# Substitutions in a minibinder for a Bacteroidota protein-glutamate methylesterase

The surface this binder covers is a helical stretch of the target together with neighbouring loops, and it presents a mixture of nonpolar, hydroxyl-bearing and charged side chains. The target is protein-glutamate methylesterase/protein-glutamine glutaminase from Bacteroidota, possibly just one domain of it, and the binder is a helical miniprotein of 74 residues. All structures, and all gains or losses in binding, are computed rather than measured.

Target sequence: MEQKATQPSFKKILVIDDSATDRYIAKRMAEKYYFAEEIVLQELATTALQYLLSLEGTPHLLPQFIFLDINMPEMNGFEFLEEYAKFSESIKLNCIIMMITSSTHPGDLKRAESNPLVIGFLNKPLSKEKFESIKDEFLLKKH

Starting binder sequence: PSLSEMEEEAERERLEIQGLMMLKRIEQLFKRGLKGTAEFRRDVKALRKHLKKIPPDSPVKQAIRAMLQNILDN

Predicted complex (target, then binder):
């Protein structure tokens, strides 16, 4: 009897985080709990912006979720959002942005909640429970 | 899998996640330029002790060791 293969819930996600440890945790957990088939990791906000822009002509290759760390060197997560806001609608309508943080500063929460591009705000680490909550919210609405 | 096997898997996962959290603290100290401090040395020692609890064939254990070594080398 062939074992039934568990299918990832989403095709592609992008994780933007300057911490090698946090990128590893995010990838490991997304794979383990079948969240995404492909997990793209970016260490810098600037290279992540270039990556997204390179896919402007191929929107089916855009990540369905962007997990965006706040505290990064050179360009932080809120500065990323300022640049991302300038992108075409073809990019912005295809990606769901979830901001992630190691600490819950009240000011950061208020900034994230006031930004219409930000759909969610999560504490690290990304966990089974957090991925399952996202699946419940976004997969059930598709059906 | 049996209940016992599920409990062993859950314990292994718990230890792996704890090791990754300990590594994260060390990485944060490193990025703040605190590599030479007693706190950094103490956290590295604690992580090495903790890793002994994780099976040697764990890909997570191997990843933690590699990332720690990279921090120590830089």
């Amino acid at each position: 009897m062939e074992q039934k293969a568990t299918q990832p819930s989403f095709k592609k996600i992008l994780v933007i985080d300057d911490s090698a440890t946090d990128r590893y945790i995010a990838k490991r957990m997304a794979e383990k709990y079948y969240f995404a088939e492909e997990i793209v990791l970016q260490e810098l906000a600037t290279t992540a912006l270039q990556y997204l822009l390179s896919l402007e002509g191929t929107p089916h290759l855009l990540p369905q979720f962007i997990f965006l760390d706040i505290n990064m060197p050179e360009m932080n997560g809120f500065e990323f959002l300022e640049e991302y806001a300038k992108f075409s609608e073809s990019i912005k309508l295809n990606c769901i942005i979830m901001m992630i943080t190691s600490s819950t500063h009240p000011g950061d929460l208020k900034r994230a909640e006031s930004n219409p591009l930000v759909i969610g705000f999560l504490n690290k680490p990304l966990s089974k429970e957090k991925f399952e909550s996202i699946k419940d919210e976004f997969l059930l609405k598709k059906h | 899998p049996s209940l016992s096997e599920m409990e062993e898997e859950a314990e292994r996962e718990r230890l792996e996640i704890q090791g990754l959290m300990m590594l994260k603290r060390i990485e944060q100290l490193f990025k703040r330029g605190l590599k030479g401090t007693a706190e950094f040395r103490r956290d590295v020692k604690a992580l090495r002790k903790h890793l002994k609890k994780i099976p040697p064939d764990s890909p997570v254990k191997q990843a933690i060791r590699a990332m720690l070594q990279n921090i120590l080398d830089n």

Each candidate makes one substitution in the parent sequence, meaning the best design up to that point.

1. Binder E16, in helix 1, only grazes target R28. If you tried E16D, what outcome for binding would you anticipate? Prediction: Essentially no change, so the parent sequence keeps E16. The shorter aspartate has no lasting contact with the target. The glutamate probably contributes little to begin with, leaving little to lose when its charge is drawn back.

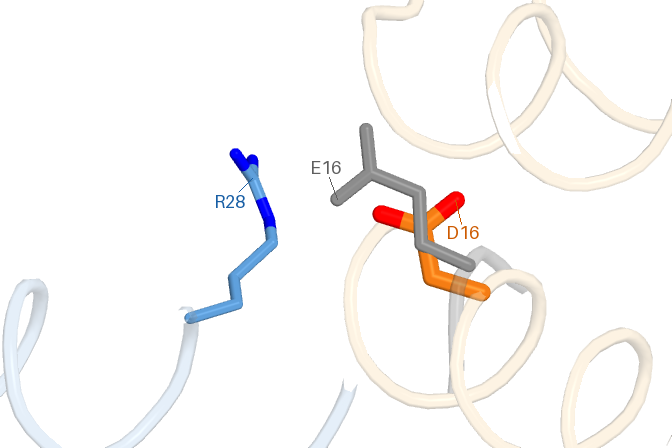
E16D beside target R28, with the old side chain in gray, the new one in orange and the target residue in blue. Throughout, dashed lines are the polar contacts of just the one model drawn; only those that persist from model to model count as bonds in the text.

2. Binder P59, in helix 3, lightly brushes target Y24. How would you characterise the effect of P59E on binding? Prediction: Favourable; binding improves, and E59 enters the parent sequence. The glutamate forms a salt bridge with target R28. Pairing with this positive charge, which proline cannot do, is the likely source of the gain.

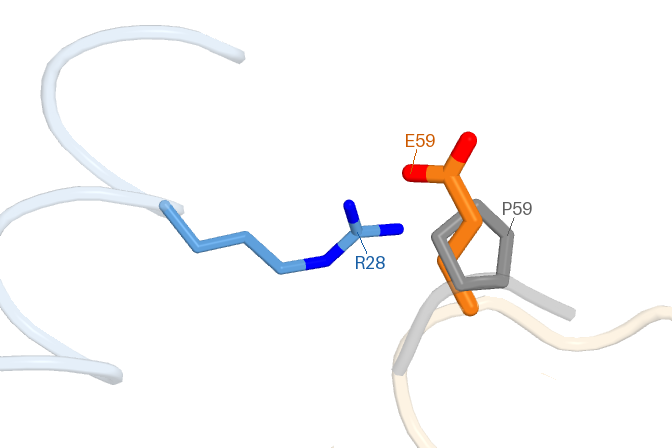
P59E shown with target R28.

3. Binder I17, in helix 1, rests against target M29. Is the binder improved by I17M? Prediction: It appears so, and M17 is carried forward. The methionine makes only glancing contact with target I25 and M29, and binder M21 loses its packing against target P125. The contacts do not explain the gain, although a flexible, unbranched chain may fit this nonpolar patch more easily.

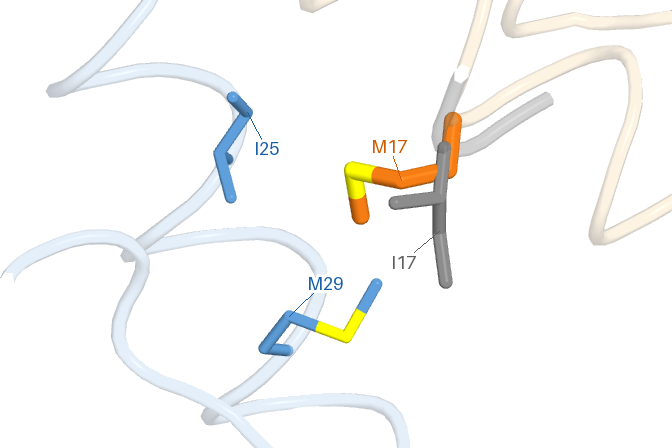
I17M shown with target I25 and M29.

4. Binder E27, in helix 1, lies against target S19 and hydrogen-bonds to target S19, T21 and the backbone of A20. Would the E27L candidate be preferred over the parent sequence for engaging the target? Prediction: No, the parent binds far better and is retained. The candidate has no reliably modelled position on the target. Leucine's side chain cannot accept hydrogen bonds, so the substitution probably removes a polar anchor.

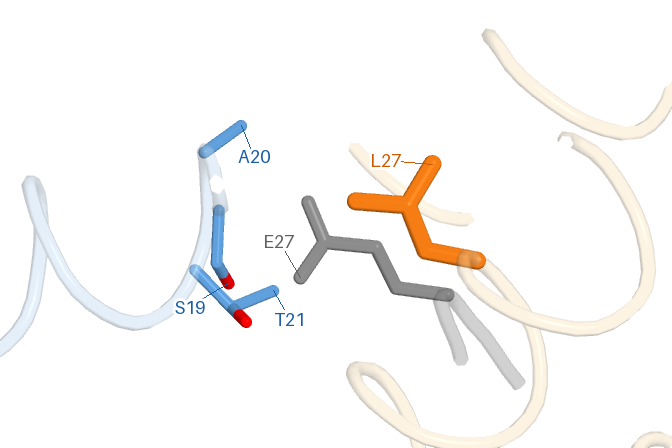
E27L shown with target S19, A20 and T21.

5. E27S puts a small hydroxyl side chain in place of the binder glutamate that bonds to target S19, A20 and T21. How would you characterise the binding outcome? Prediction: Severely impaired binding, so E27 stays. No dependable bound arrangement emerges. Serine can form hydrogen bonds, but it is presumably too short to reach these partners, and one neutral hydroxyl is a poor stand-in for two carboxylate oxygens.

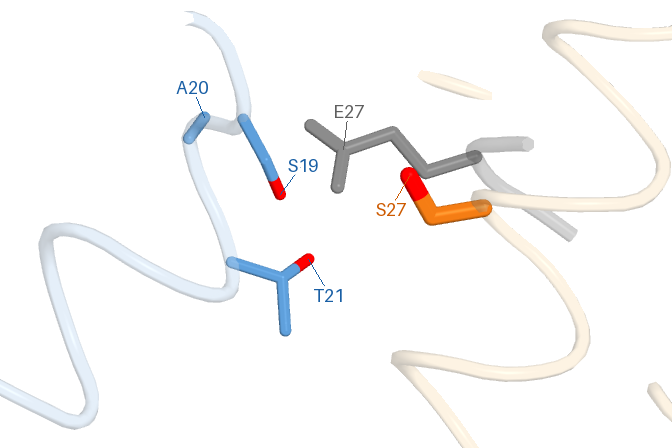
E27S shown with target S19, A20 and T21.

6. Binder L20, in helix 1, nestles against target Y24 and I25. If you tried L20S, what would you expect for binding? Prediction: A steep decline, and the parent sequence is unchanged. The candidate cannot be placed on the target with confidence. A small polar serine probably cannot cover the aromatic ring and aliphatic side chain that leucine shields from water.

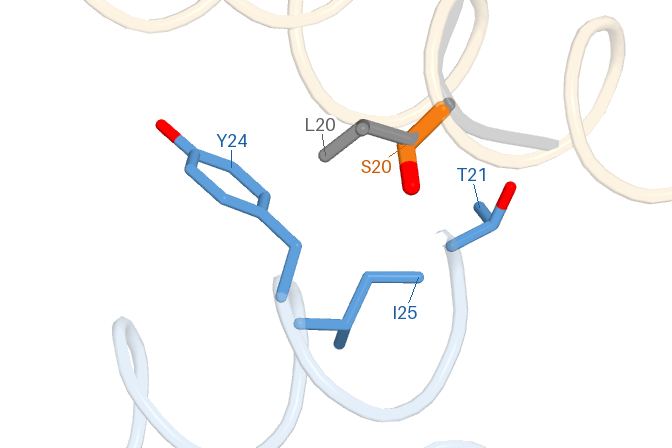
L20S laid onto the earlier design's pose, with target T21, Y24 and I25.

7. Binder A46, in helix 2, has no persistent contact with the target. What is the effect of A46K on binding? Prediction: Neutral; binding is about the same, and the substitution is not carried forward. Lysine likewise finds no regular partner on the target, which probably explains why its added length and charge matter so little.

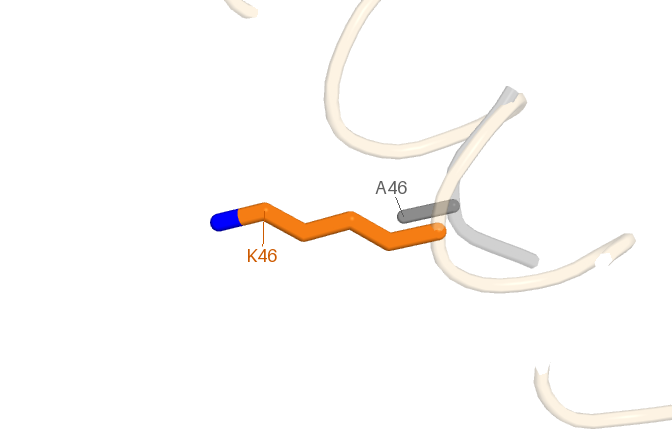
A46K, with no target residue close enough to be drawn.

8. L20T places threonine where the binder's leucine meets target Y24 and I25. Is the binder improved by this substitution? Prediction: It appears not; binding worsens greatly, and L20 remains. The modelled complex is too uncertain to assign contacts. Threonine offers a methyl group, but it is shorter than leucine, partly polar and branched next to the backbone, so it probably cannot reproduce the same packing.

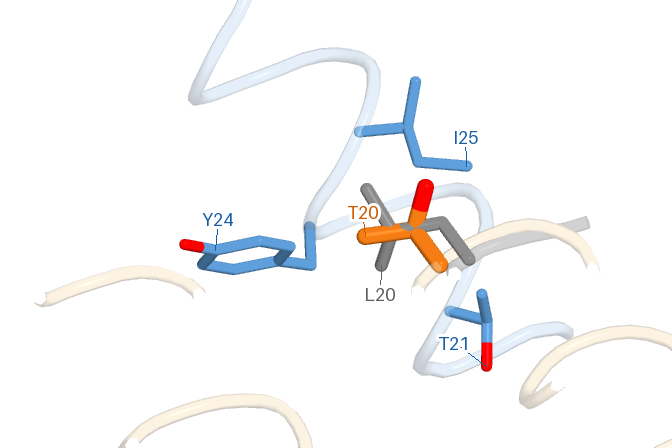
L20T shown with target T21, Y24 and I25.

9. L20V exchanges the binder leucine lying against target Y24 and I25 for valine. Would this candidate be preferred over the parent sequence? Prediction: No, the parent binds much better and is kept. Valine still contacts both target residues, but binder L23 loses its packing against target T21, and the salt bridge to target R28 passes from binder E59 to binder E16. These shifts suggest that a shorter side chain, even a nonpolar one, changes how the helices sit on the target.

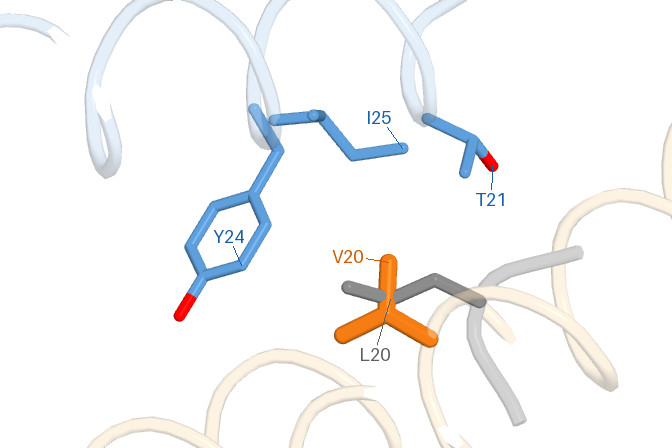
L20V shown with target T21, Y24 and I25.

10. Binder E13, in helix 1, forms a salt bridge with target K32. What is the binding outcome of E13W? Prediction: Impaired binding, so the candidate is set aside. Tryptophan lies against target R28, M29 and K32, and binder E27 gains a hydrogen bond to the backbone of target T21, but the salt bridge is gone. The added contacts apparently do not repay the loss of the charge pair.

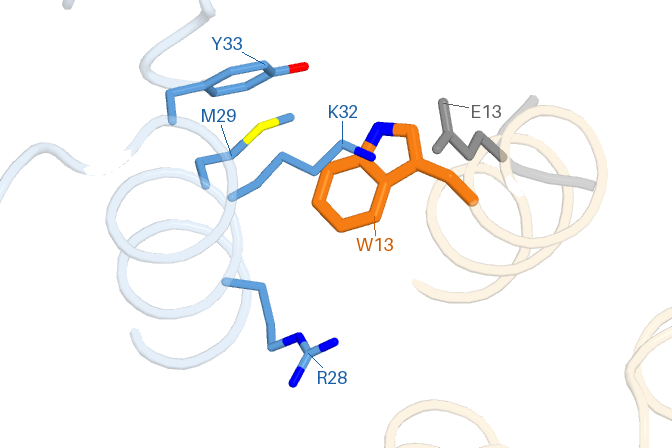
E13W shown with target R28, M29, K32 and Y33.

11. Consider the binder leucine that contacts target Y24 and I25. If you tried L20A, what outcome for binding would you anticipate? Prediction: A large decline, leaving the parent sequence as it is. No well-defined complex is obtained. Alanine suits helices well, so the likelier cause is the loss of nonpolar bulk that a lone methyl group cannot replace.

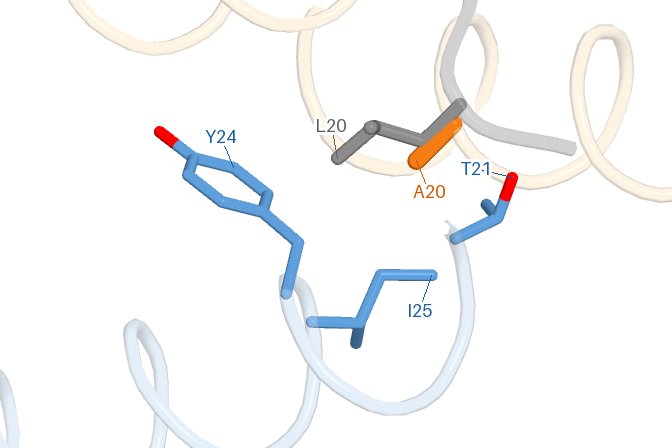
L20A shown with target T21, Y24 and I25.

12. E27D substitutes aspartate for the binder glutamate that hydrogen-bonds to target S19, T21 and the backbone of A20. How would you characterise its effect on binding? Prediction: Strongly unfavourable; binding suffers, and E27 is retained. The binder's placement becomes uncertain. Aspartate keeps the charge but is one methylene shorter, which suggests that the carboxylate needs glutamate's reach to meet its partners.

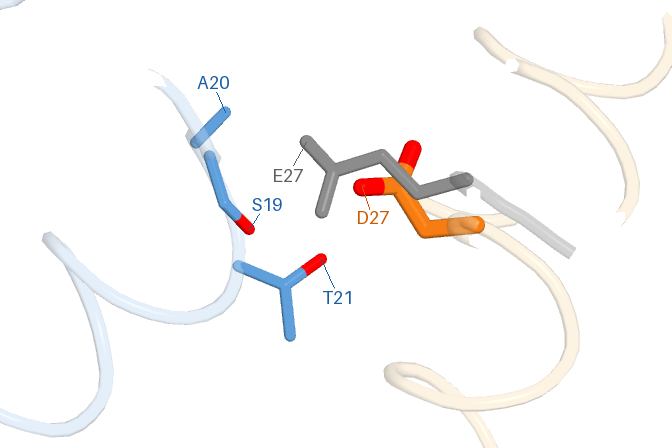
E27D shown with target S19, A20 and T21.

13. E13D substitutes aspartate for the binder glutamate that pairs with target K32. Is the binder improved? Prediction: It appears so, and D13 joins the parent sequence. The salt bridge with target K32 persists, and binder M17 now packs properly against target M29. The shorter acid may hold the charge pair in a geometry that lets the next turn of the helix settle against the target.

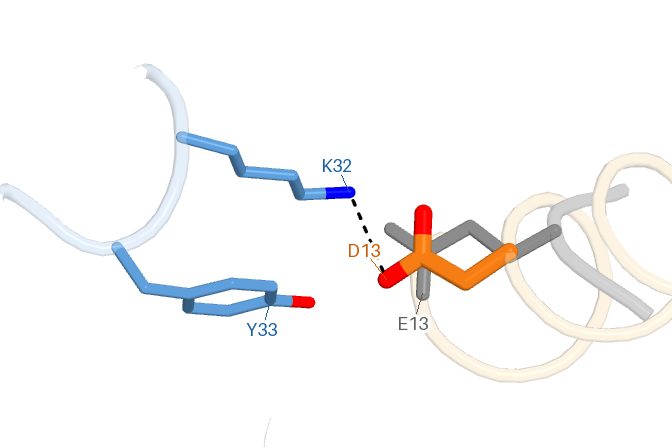
E13D shown with target K32 and Y33.

14. Binder Q28, in helix 1, makes marginal contact with S102 in a target loop. Would the Q28R candidate be preferred over the parent sequence? Prediction: No, the parent binds better, and Q28 stays. Arginine has no consistent contact with the target. Losing so slight a touch hardly accounts for the decline, and the contacts offer no other explanation.

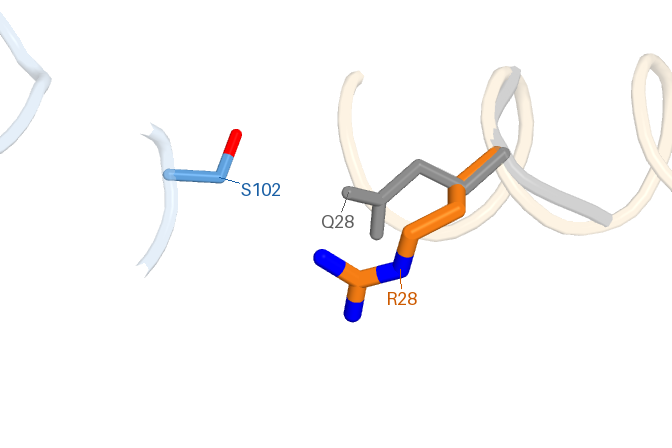
Q28R shown with target S102.

15. Binder M17 sits against target M29 in the parent sequence. How would you characterise the binding outcome of M17V? Prediction: Greatly impaired binding, so M17 is kept. Valine only skims target M29. With methionine ahead of both isoleucine and valine, this position seems to favour a longer side chain without a branch next to the backbone.

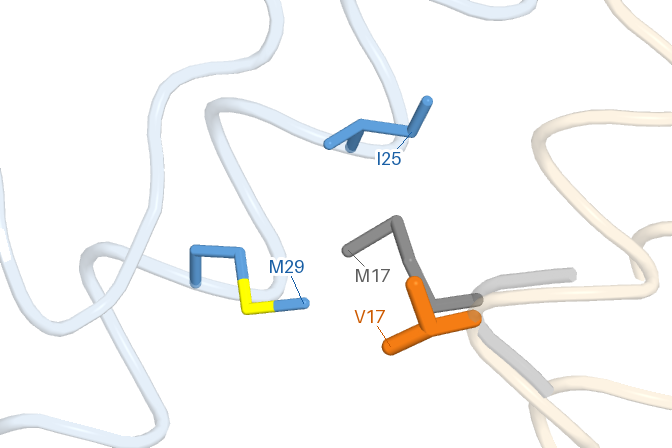
M17V shown with target I25 and M29.

16. L20I replaces the binder leucine resting on target Y24 and I25 with its isomer. What outcome for binding would you anticipate? Prediction: A sharp decline, and the parent sequence keeps L20. Isoleucine contacts both target residues, but binder L23 loses its packing against target T21, as it does with valine. Since size and nonpolar character are preserved, shape is the likely cause: both replacements branch one carbon closer to the backbone than leucine.

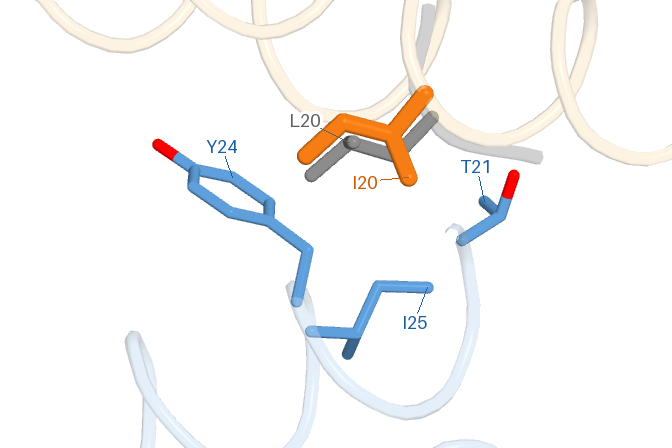
L20I shown with target T21, Y24 and I25.

17. Binder V60, in helix 3, lies against target Y24 and R28. What is the effect of V60W on binding? Prediction: Strongly unfavourable; binding suffers, and V60 remains. Tryptophan touches the same target residues, so the contacts alone do not explain the loss. Its large ring may be hard to accommodate between helix 3 and the target.

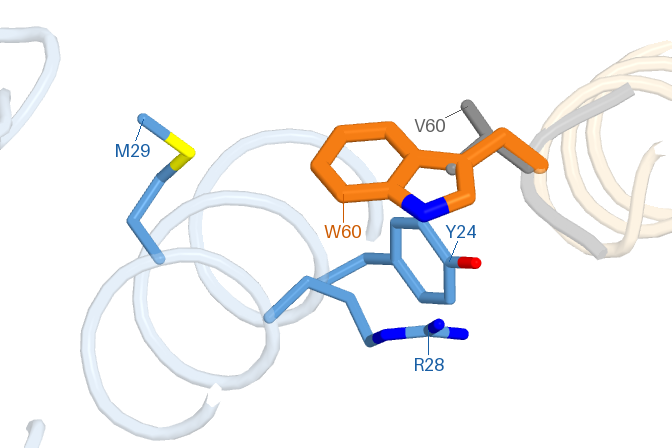
V60W shown with target Y24, R28 and M29.

The best design overall carries P59E, I17M and E13D, and is predicted to bind far better than the starting binder. Its interface is modelled with confidence, and binder M21 once again rests against target P125.

Final binder sequence: PSLSEMEEEAERDRLEMQGLMMLKRIEQLFKRGLKGTAEFRRDVKALRKHLKKIPPDSEVKQAIRAMLQNILDN

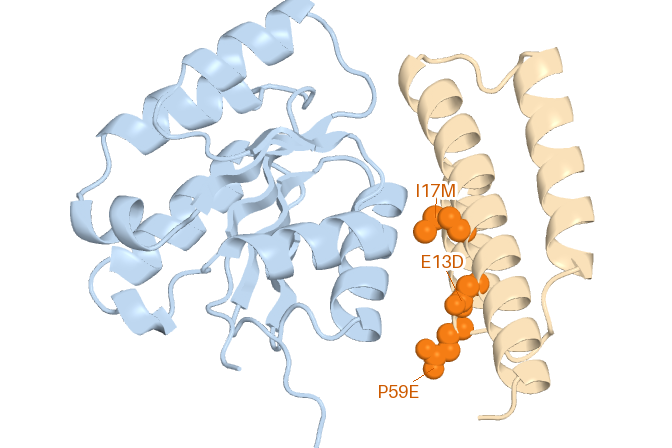
The whole final complex, with the target in pale blue, the binder in pale orange and the side chains that differ from the start as orange spheres.

Against this target, the predictions most clearly favour two residues in binder helix 1: leucine at position 20, fitted against target Y24 and I25, and glutamate at position 27, hydrogen-bonded to target S19, T21 and the backbone of A20. Every replacement tried at either position is predicted to be very costly, even isoleucine for leucine and aspartate for glutamate.

Around them, the predictions favour methionine at binder position 17 against target M29, a compact valine at position 60, and acids facing the target's basic residues: aspartate at 13 for target K32 and glutamate at 59 for target R28. The modelled interface also includes salt bridges from binder K24 and K31 to target D22 and D18, respectively, and packing by binder M21, L23, A63 and M67, though no candidate tests these positions.

The predictions argue against tryptophan at binder positions 13 and 60, valine at 17 and arginine at 28. The substitutions tried at binder positions 16 and 46, which have little or no contact with the target, are expected to make little difference.